Q: What is the target, and where is the site?

A: It is profilin-1, an actin-binding protein and pollen allergen from mugwort, Artemisia vulgaris. The site spans several strands, nearby loops and a helix.

Q: Here is the target sequence: SWQTYVDDHLMCDIEGTGQHLTSAAIFGTDGTVWAKSASFPEFKPNEIDAIIKEFNEAGQLAPTGLFLGGAKYMVIQGEAGAVIRGKKGAGGICIKKTGQAMVFGIYDEPVAPGQCNMVVERLGDYLLDQGM

And the starting design, an 88-residue helical minibinder: ELSEEARKRFLEFRKKLNEIAAEVLGKGYYSPDNEAYYKAWDYLPVLIEKEDLFDEVYEAISKMSDEELEKILEELRKLIEEEKKKRQ

Backbone model:
Amino acid sequence: SWQTYVDDHLMCDIEGTGQHLTSAAIFGTDGTVWAKSASFPEFKPNEIDAIIKEFNEAGQLAPTGLFLGGAKYMVIQGEAGAVIRGKKGAGGICIKKTGQAMVFGIYDEPVAPGQCNMVVERLGDYLLDQGM
Amino acid sequence: ELSEEARKRFLEFRKKLNEIAAEVLGKGYYSPDNEAYYKAWDYLPVLIEKEDLFDEVYEAISKMSDEELEKILEELRKLIEEEKKKRQ
């Protein structure tokens, strides 16, 4: 199930470090929630719509920030149409788009940005390999 | 609120910083070992003498001359290089 991907592949122990993402979710590319961790922030539809627009045309969020659950992230990196990486202090967000899904990971210290990016993007790449 | 020209200037700055990171750290700069790029963003407000607020950093970068931006980019390159050495 999609909840199993969230619980076992996103919220899992990161590479034996004892560290975990703060929250995670998988959305359909149409903005519907397929699964989310209990910790995932209360989001607004317009926040998700803005993320979808960023995937359709990169650079849309840079002047305004990426908002999710009232938190604001500076979009510092990404791959057009594929990945959005945002930063908020020592924490951040990674969002990986596939053909049908968007995989979200949110982290805080002591999780490193690269750890979050790896966990999120690895699942996204696996889903792409499965035709999703 | 910000002009299309201001948006373009920030995006050009971010692109150049990403290019510096790729040059210094390699294309794997999104991996666990490439934290130096993220630290460059932590140091940016200090280099431009602004509070660590998204809007102030964004506004400052959008108003800088090309010469000022190149100086900031060079300082961030040195910082990324230093952070890379610490992780070796």
């Amino acid at each position: 199930s999609w909840q199993t991907y969230v619980d076992d592949h996103l919220m899992c122990d990161i590479e034996g470090t004892g560290q975990h993402l703060t929250s995670a979710a998988i959305f359909g590319t149409d903005g519907t929630v397929w699964a989310k961790s209990a910790s995932f922030p209360e989001f607004k539809p317009n926040e998700i719509d803005a993320i979808i627009k960023e995937f359709n045309e990169a650079g849309q969020l840079a002047p305004t920030g990426l908002f999710l659950g009232g938190a604001k992230y500076m979009v510092i990196q990404g791959e057009a149409g594929a990945v959005i990486r945002g930063k908020k202090g020592a924490g951040g967000i990674c969002i990986k788009k596939t053909g049908q899904a968007m995989v979200f990971g949110i982290y805080d210290e002591p999780v490193a940005p690269g750890q979050c990016n790896m966990v999120v993007e690895r699942l996204g790449d696996y889903l792409l390999d499965q035709g999703m | 609120e910000l002009s299309e020209e201001a948006r373009k200037r920030f995006l050009e700055f971010r692109k150049k910083l990403n290019e510096i990171a790729a040059e210094v750290l390699g294309k794997g700069y999104y991996s666990p070992d490439n934290e130096a790029y993220y630290k460059a963003w932590d140091y940016l407000p200090v280099l431009i003498e602004k509070e660590d607020l998204f809007d102030e950093v964004y506004e400052a970068i959008s108003k800088m001359s090309d010469e000022e931006l190149e100086k900031i980019l060079e300082e961030l390159r040195k910082l990324i290089e230093e952070e890379k050495k610490k992780r070796q």

What is the evidence?

A: All structures and binding outcomes here are computed, not measured. Each design is compared with the best design so far, initially the starting one.

Q: Does Y37→E + Y58→E weaken or strengthen the binder's association with the target?

A: It is predicted to weaken it. Binder Y37, in helix 2, packs against target I76 and Q77 and hydrogen-bonds to the I76 backbone; glutamate keeps only a hydrogen bond to Q77. In helix 3, E58 hardly reaches target P63, where tyrosine rested. Lost ring packing is a plausible cause.

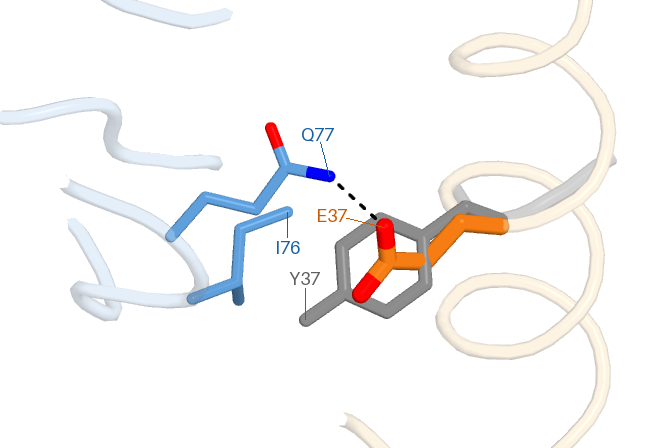
Y37→E beside target I76 and Q77, with the old side chain gray, the new one orange and target residues blue. Throughout, dashed lines are the polar contacts of just the one model drawn; a bond that most other predictions lack is treated as absent in the text.

Q: Does P32→Q + Y38→I outperform the best design so far?

A: No, it is predicted to do far worse. Binder loop residue P32 lies against target G114 and M118, while Y38, in helix 2, packs on target I76, K87 and P113 and hydrogen-bonds to N117. The variant has no reliable placement, so its contacts are unknown.

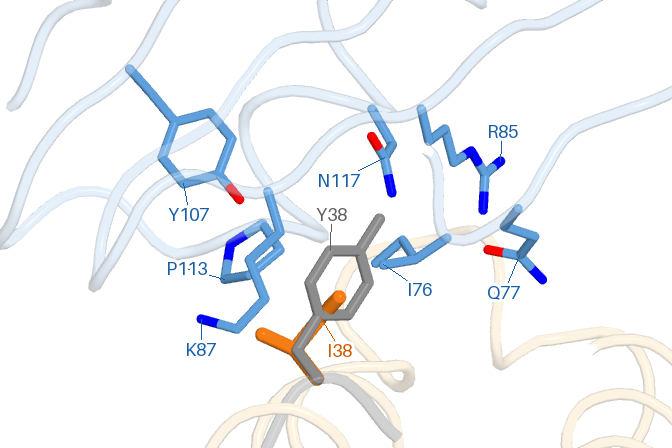
Y38→I amid target I76, K87, P113 and N117.

Q: Is E35→L + Y38→L favourable or unfavourable?

A: Strongly unfavourable, as modelled. Binder E35, in helix 2, originally touches target P113, but this variant also fails to dock convincingly. Leucine, like isoleucine, lacks the reach and hydroxyl of Y38, which may matter in both designs.

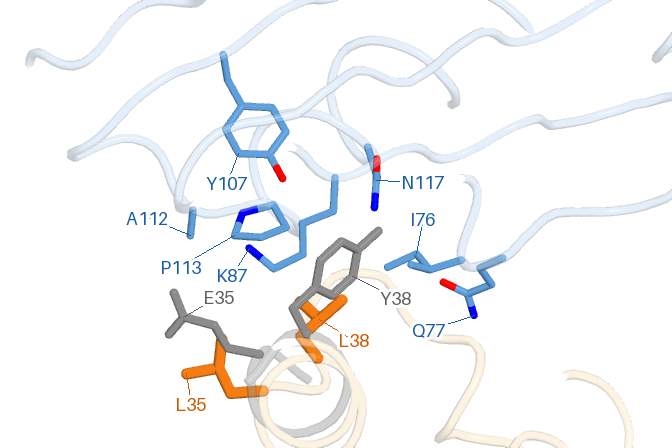
E35→L + Y38→L near target I76, K87, P113 and N117.

Q: Is E35→A + W41→F a poorer binder than the best design so far?

A: Yes, a poorer one in the prediction. Binder A35 gives up target P113. In helix 2, F41 meets target M74, I76 and K87 just as tryptophan does, though the smaller ring may cover them less fully. Binder N18 also loses its hydrogen bond to the target I76 backbone.

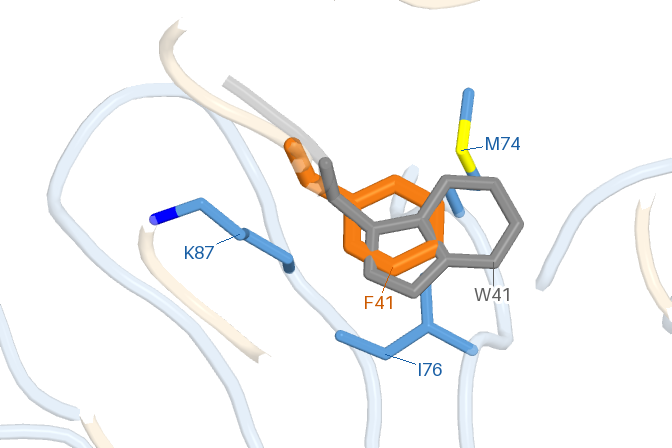
W41→F against target M74, I76 and K87.

Q: Would I regret ordering Y29→T + Y38→I?

A: Probably; predicted binding gets worse. Binder loop residue 29 trades packing on target Q77 for a backbone hydrogen bond to R85. I38 still packs on target I76, K87 and P113, but cannot hydrogen-bond to N117. Isoleucine here is thus compatible with docking, though perhaps at a cost.

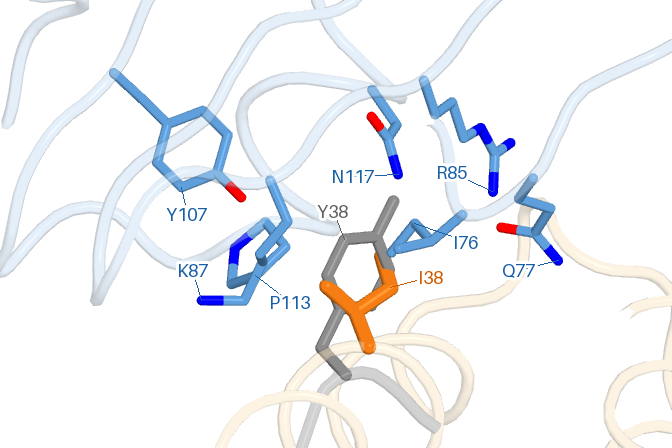
Y38→I with target I76, R85, K87, P113 and N117.

Q: Does R14→L + D55→E weaken or strengthen the association?

A: Neither; the prediction is about level, and the starting design stays. In helix 1, binder L14 keeps arginine's packing on target I76 but loses its hydrogen bond to the V75 backbone. In helix 3, E55 preserves aspartate's salt bridge with target K72. Binder V57 gains contact with target M74, possibly compensating.

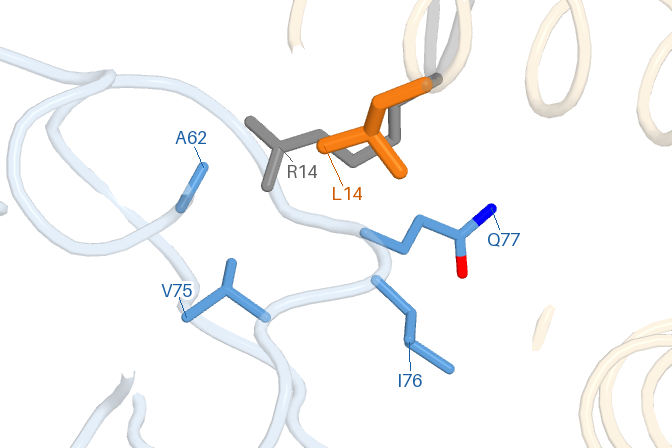
R14→L beside target A62, V75, I76 and Q77.

Q: Is it correct that L11→I + F54→D outperforms the best design so far?

A: Correct, it is predicted to bind better, and both mutations carry forward. In helix 1, binder residue 11 moves from target G59 to A62 and P63. In helix 3, D54 only grazes target M74, whereas phenylalanine covered T64, G65, K72 and M74. The binder shifts, bringing its F10 onto target M74 and giving its R14 a hydrogen bond to the target I76 backbone. That reseating may outweigh the lost ring.

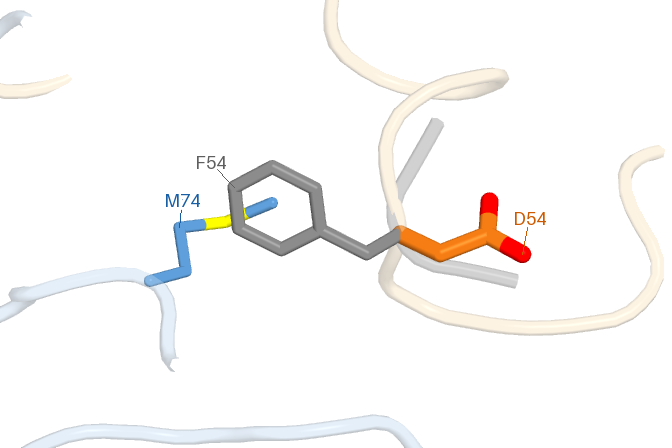
F54→D near target M74, with the old binder laid onto the new pose.

Q: Is F10→Y + R14→W favourable or unfavourable?

A: Favourable in the prediction, and this becomes the best design so far. In helix 1, binder residue 10 moves from target M74 to A62 and P63. W14 keeps arginine's packing on target A62 and I76 and its hydrogen bond to the V75 backbone, losing the one to I76. Tryptophan's broad ring and NH donor plausibly suit this mix of nonpolar surface and exposed backbone, though either mutation could supply the gain.

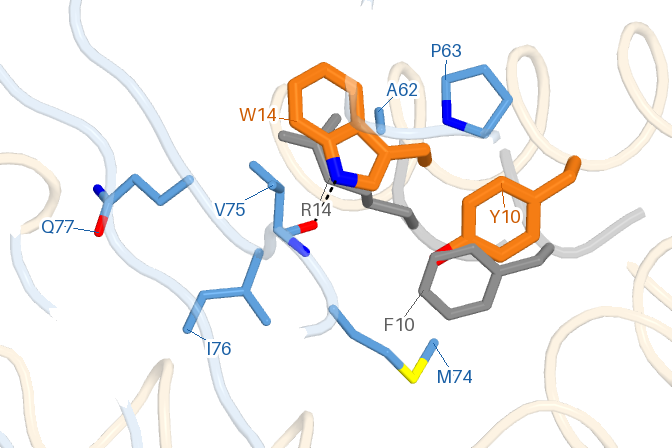
F10→Y + R14→W along target A62, P63, M74, V75 and I76.

Q: Is S31→G + P32→S a poorer binder?

A: Yes, it is expected to be poorer. In the current binder's loop, the S31 backbone hydrogen-bonds to target R85, while P32 packs on target N117, M118 and E121 and makes a backbone hydrogen bond to N117. G31 merely brushes target G114, and S32 has no lasting contact. Binder Y29 and Y30 lose backbone hydrogen bonds too, suggesting a loosened loop.

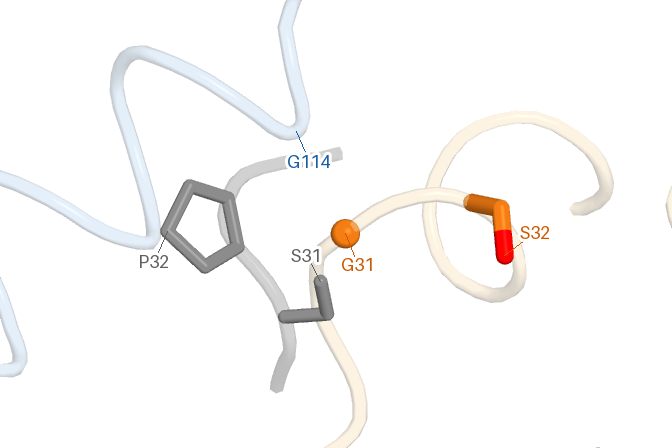
S31→G + P32→S near target G114, with the old binder laid onto the new pose.

Q: Is Y37→W + D42→V something I'd regret ordering?

A: Probably; predicted binding falls sharply. Binder W37 packs on target I76 and Q77 but lacks tyrosine's hydrogen bond to the I76 backbone. In helix 2, V42 cannot replace aspartate's salt bridge with target K87, and binder W41 leaves that lysine too. Extra ring surface apparently cannot repay these losses.

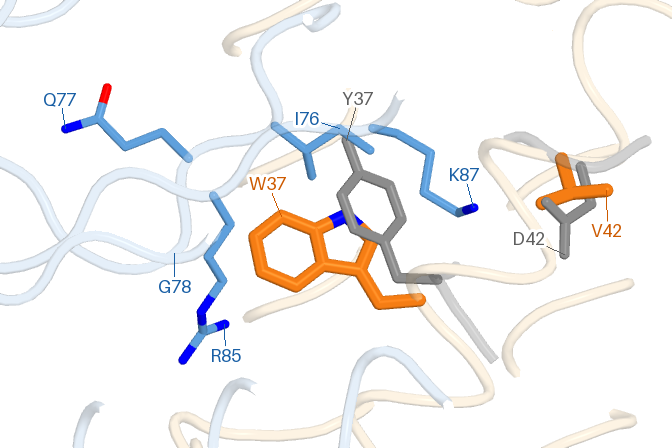
Y37→W + D42→V with target I76, Q77, R85 and K87.

Q: Does Y30→W + L53→F weaken or strengthen the association?

A: It weakens it, as modelled. Both are binder loop positions. Residue 30 moves from target E79 to Q77, keeping its backbone hydrogen bond to R85. F53 retains leucine's contact with target M74 but not K87. Binder S31 and P32 lose their holds on target R85 and M118, respectively, so the larger rings may disturb the fit.

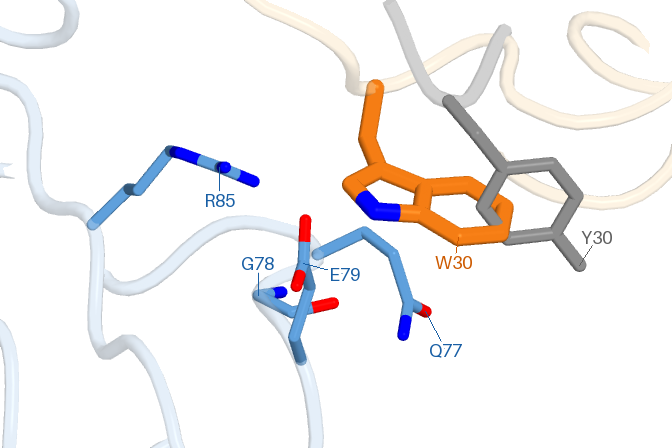
Y30→W near target Q77, E79 and R85, with the old binder laid onto the new pose.

Q: Does Y38→K + V57→P outperform the best design so far?

A: No, it is predicted to fall far behind. No dependable docking emerges. Lysine removes the binder's Y38 ring and could put a positive charge near target K87. Proline replaces binder V57, which packs on target M74, and may distort helix 3.

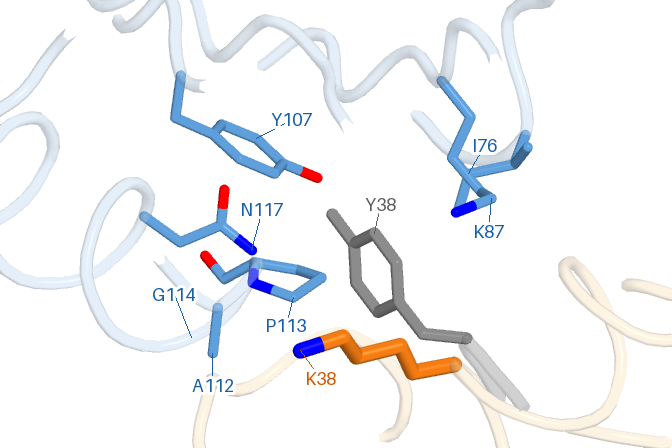
Y38→K near target I76, K87, P113 and N117, with the variant laid onto the earlier design's pose.

Q: Is Y38→E + D42→S favourable or unfavourable?

A: Very unfavourable, by the prediction. Binder E38 forms a salt bridge with target K87 and still touches P113, but loses I76 and the hydrogen bond to N117. Binder S42 drops the original K87 salt bridge. Relocating the charge pair seems no substitute for having both tyrosine and aspartate.

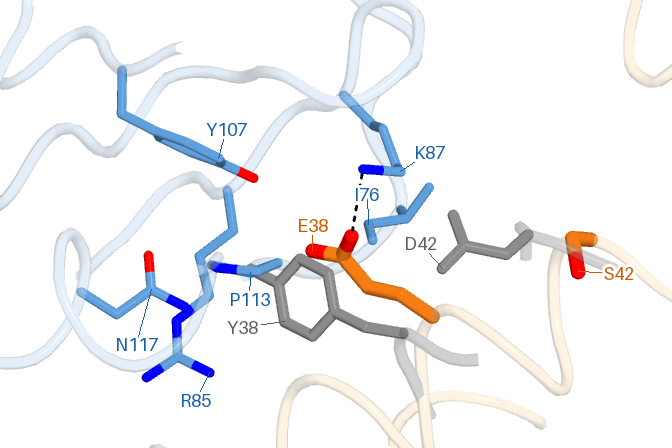
Y38→E + D42→S with target I76, K87, P113 and N117.

Q: Is W14→L + S31→G a poorer binder?

A: Yes, the prediction is poorer. Binder L14 keeps target I76 but loses A62 and the hydrogen bond to the V75 backbone, and binder G31 loses its backbone hydrogen bond to target R85. Leucine was tolerated in place of arginine earlier, so the drop may reflect tryptophan's extra surface, a more flexible loop, or both.

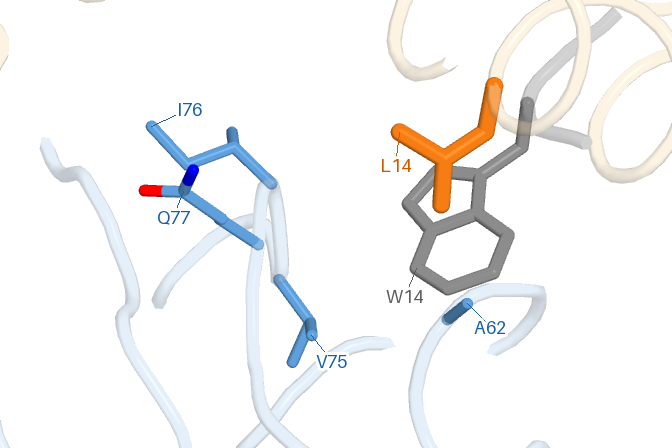
W14→L beside target A62, V75, I76 and Q77.

Q: Would I regret ordering L2→Y + D54→F?

A: No, predicted binding improves, and both mutations carry forward. Near the binder's N-terminus, L2 skims target P63, and Y2 has no persistent contact. Restored F54 again covers target T64, G65, K72 and M74, and binder W41 packs on M74. The ring is the likelier contributor, although the mutations are not separated. The earlier gain may have come despite D54.

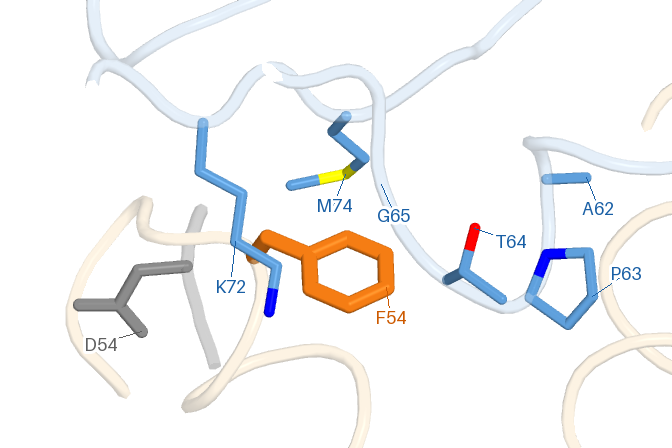
D54→F against target T64, G65, K72 and M74.

Q: Does N18→F + F54→M weaken or strengthen the association?

A: It is expected to weaken it greatly. Binder N18, in helix 1, scarcely meets target Q77, and methionine replaces the flat F54 ring with a flexible chain. The variant has no trustworthy placement. Since even aspartate at 54 allowed docking, losing that ring may not be the whole explanation.

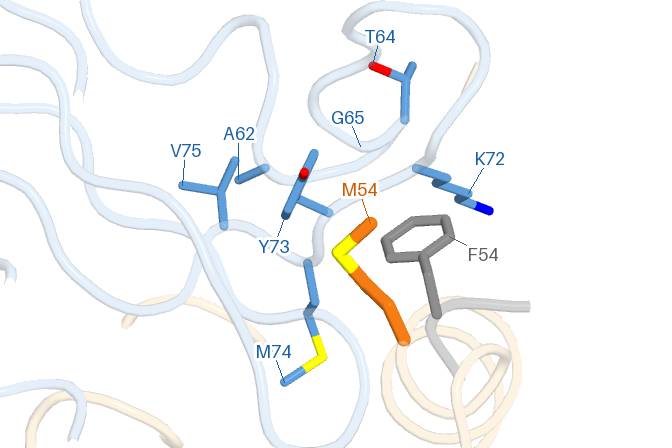
F54→M near target T64, G65, K72 and M74.

Q: Does Y2→T + D55→E outperform the best design so far?

A: No, it is predicted to do far worse. Neither residue at binder position 2 holds the target steadily, and E55 keeps the salt bridge with target K72 while adding packing. Binder P32 loses its hydrogen bond to target N117, and binder D52 leaves target G89. Still, the contacts do not explain so large a drop, especially as E55 was tolerated earlier.

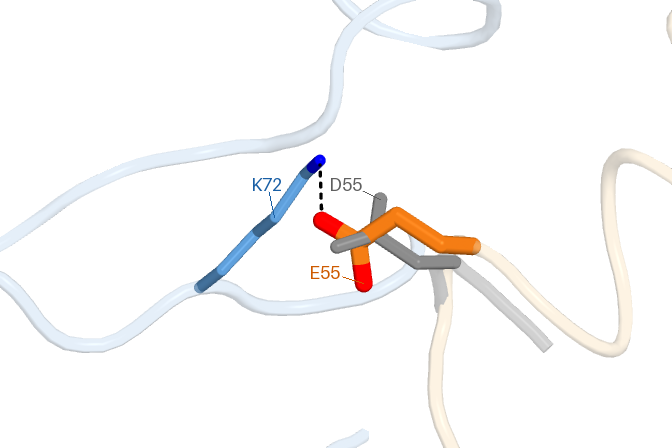
D55→E beside target K72.

Q: Is R7→L + Y10→L favourable or unfavourable?

A: Strongly unfavourable, as computed. In helix 1, binder R7 only skirts target P63, while Y10 packs against it. The variant cannot be placed with confidence. Aromatic rings pack well on proline, so losing Y10 may matter, but its share is not isolated.

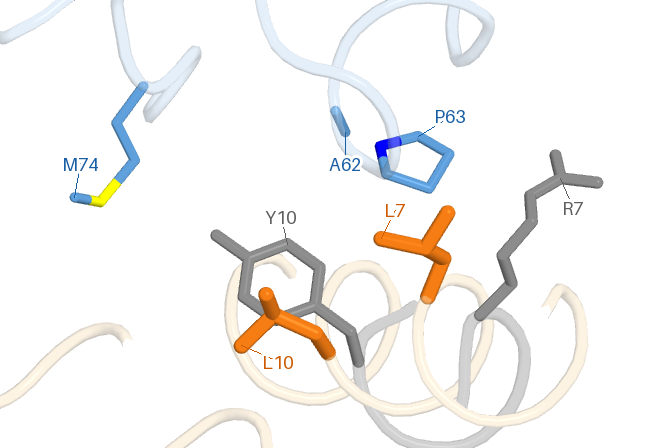
R7→L + Y10→L near target A62, P63 and M74, with the variant laid onto the earlier design's pose.

Q: Which design is best overall?

A: The one carrying L2→Y + F10→Y + L11→I + R14→W, with F54 restored. It is predicted to bind far better than the start, with a confidently modelled interface.

Its sequence is: EYSEEARKRYIEFWKKLNEIAAEVLGKGYYSPDNEAYYKAWDYLPVLIEKEDLFDEVYEAISKMSDEELEKILEELRKLIEEEKKKRQ

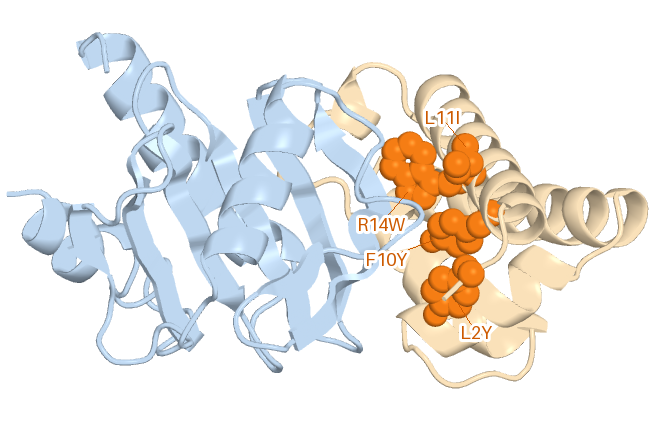
The final complex, with the target pale blue, the binder pale orange and side chains that differ from the start as orange spheres.

Q: What does this target want from a binder?

A: The predictions favor aromatic packing edged with polar contacts, though paired mutations leave individual contributions uncertain. Binder Y10, I11 and Y58 gather on target P63, and binder W14 covers target A62, I76 and Q77 while hydrogen-bonding to the V75 backbone. Binder Y37, Y38 and W41 surround target I76, with Y38 also reaching P113 and N117. Binder F54 and V57 cover target M74.

Acidic side chains at binder 42 and 55 pair with target K87 and K72. The binder loop from Y29 to P32 holds target Q77, E79, R85 and the helix around N117, and appears to prefer keeping its serine and proline.

The predictions argue against replacing Y38, since every design that does so fares worse, and against removing the acid at 42, loosening the loop or putting proline in helix 3. Bulk alone is no guide: the favored rings fit their patch while preserving the nearby hydrogen bonds and salt bridges.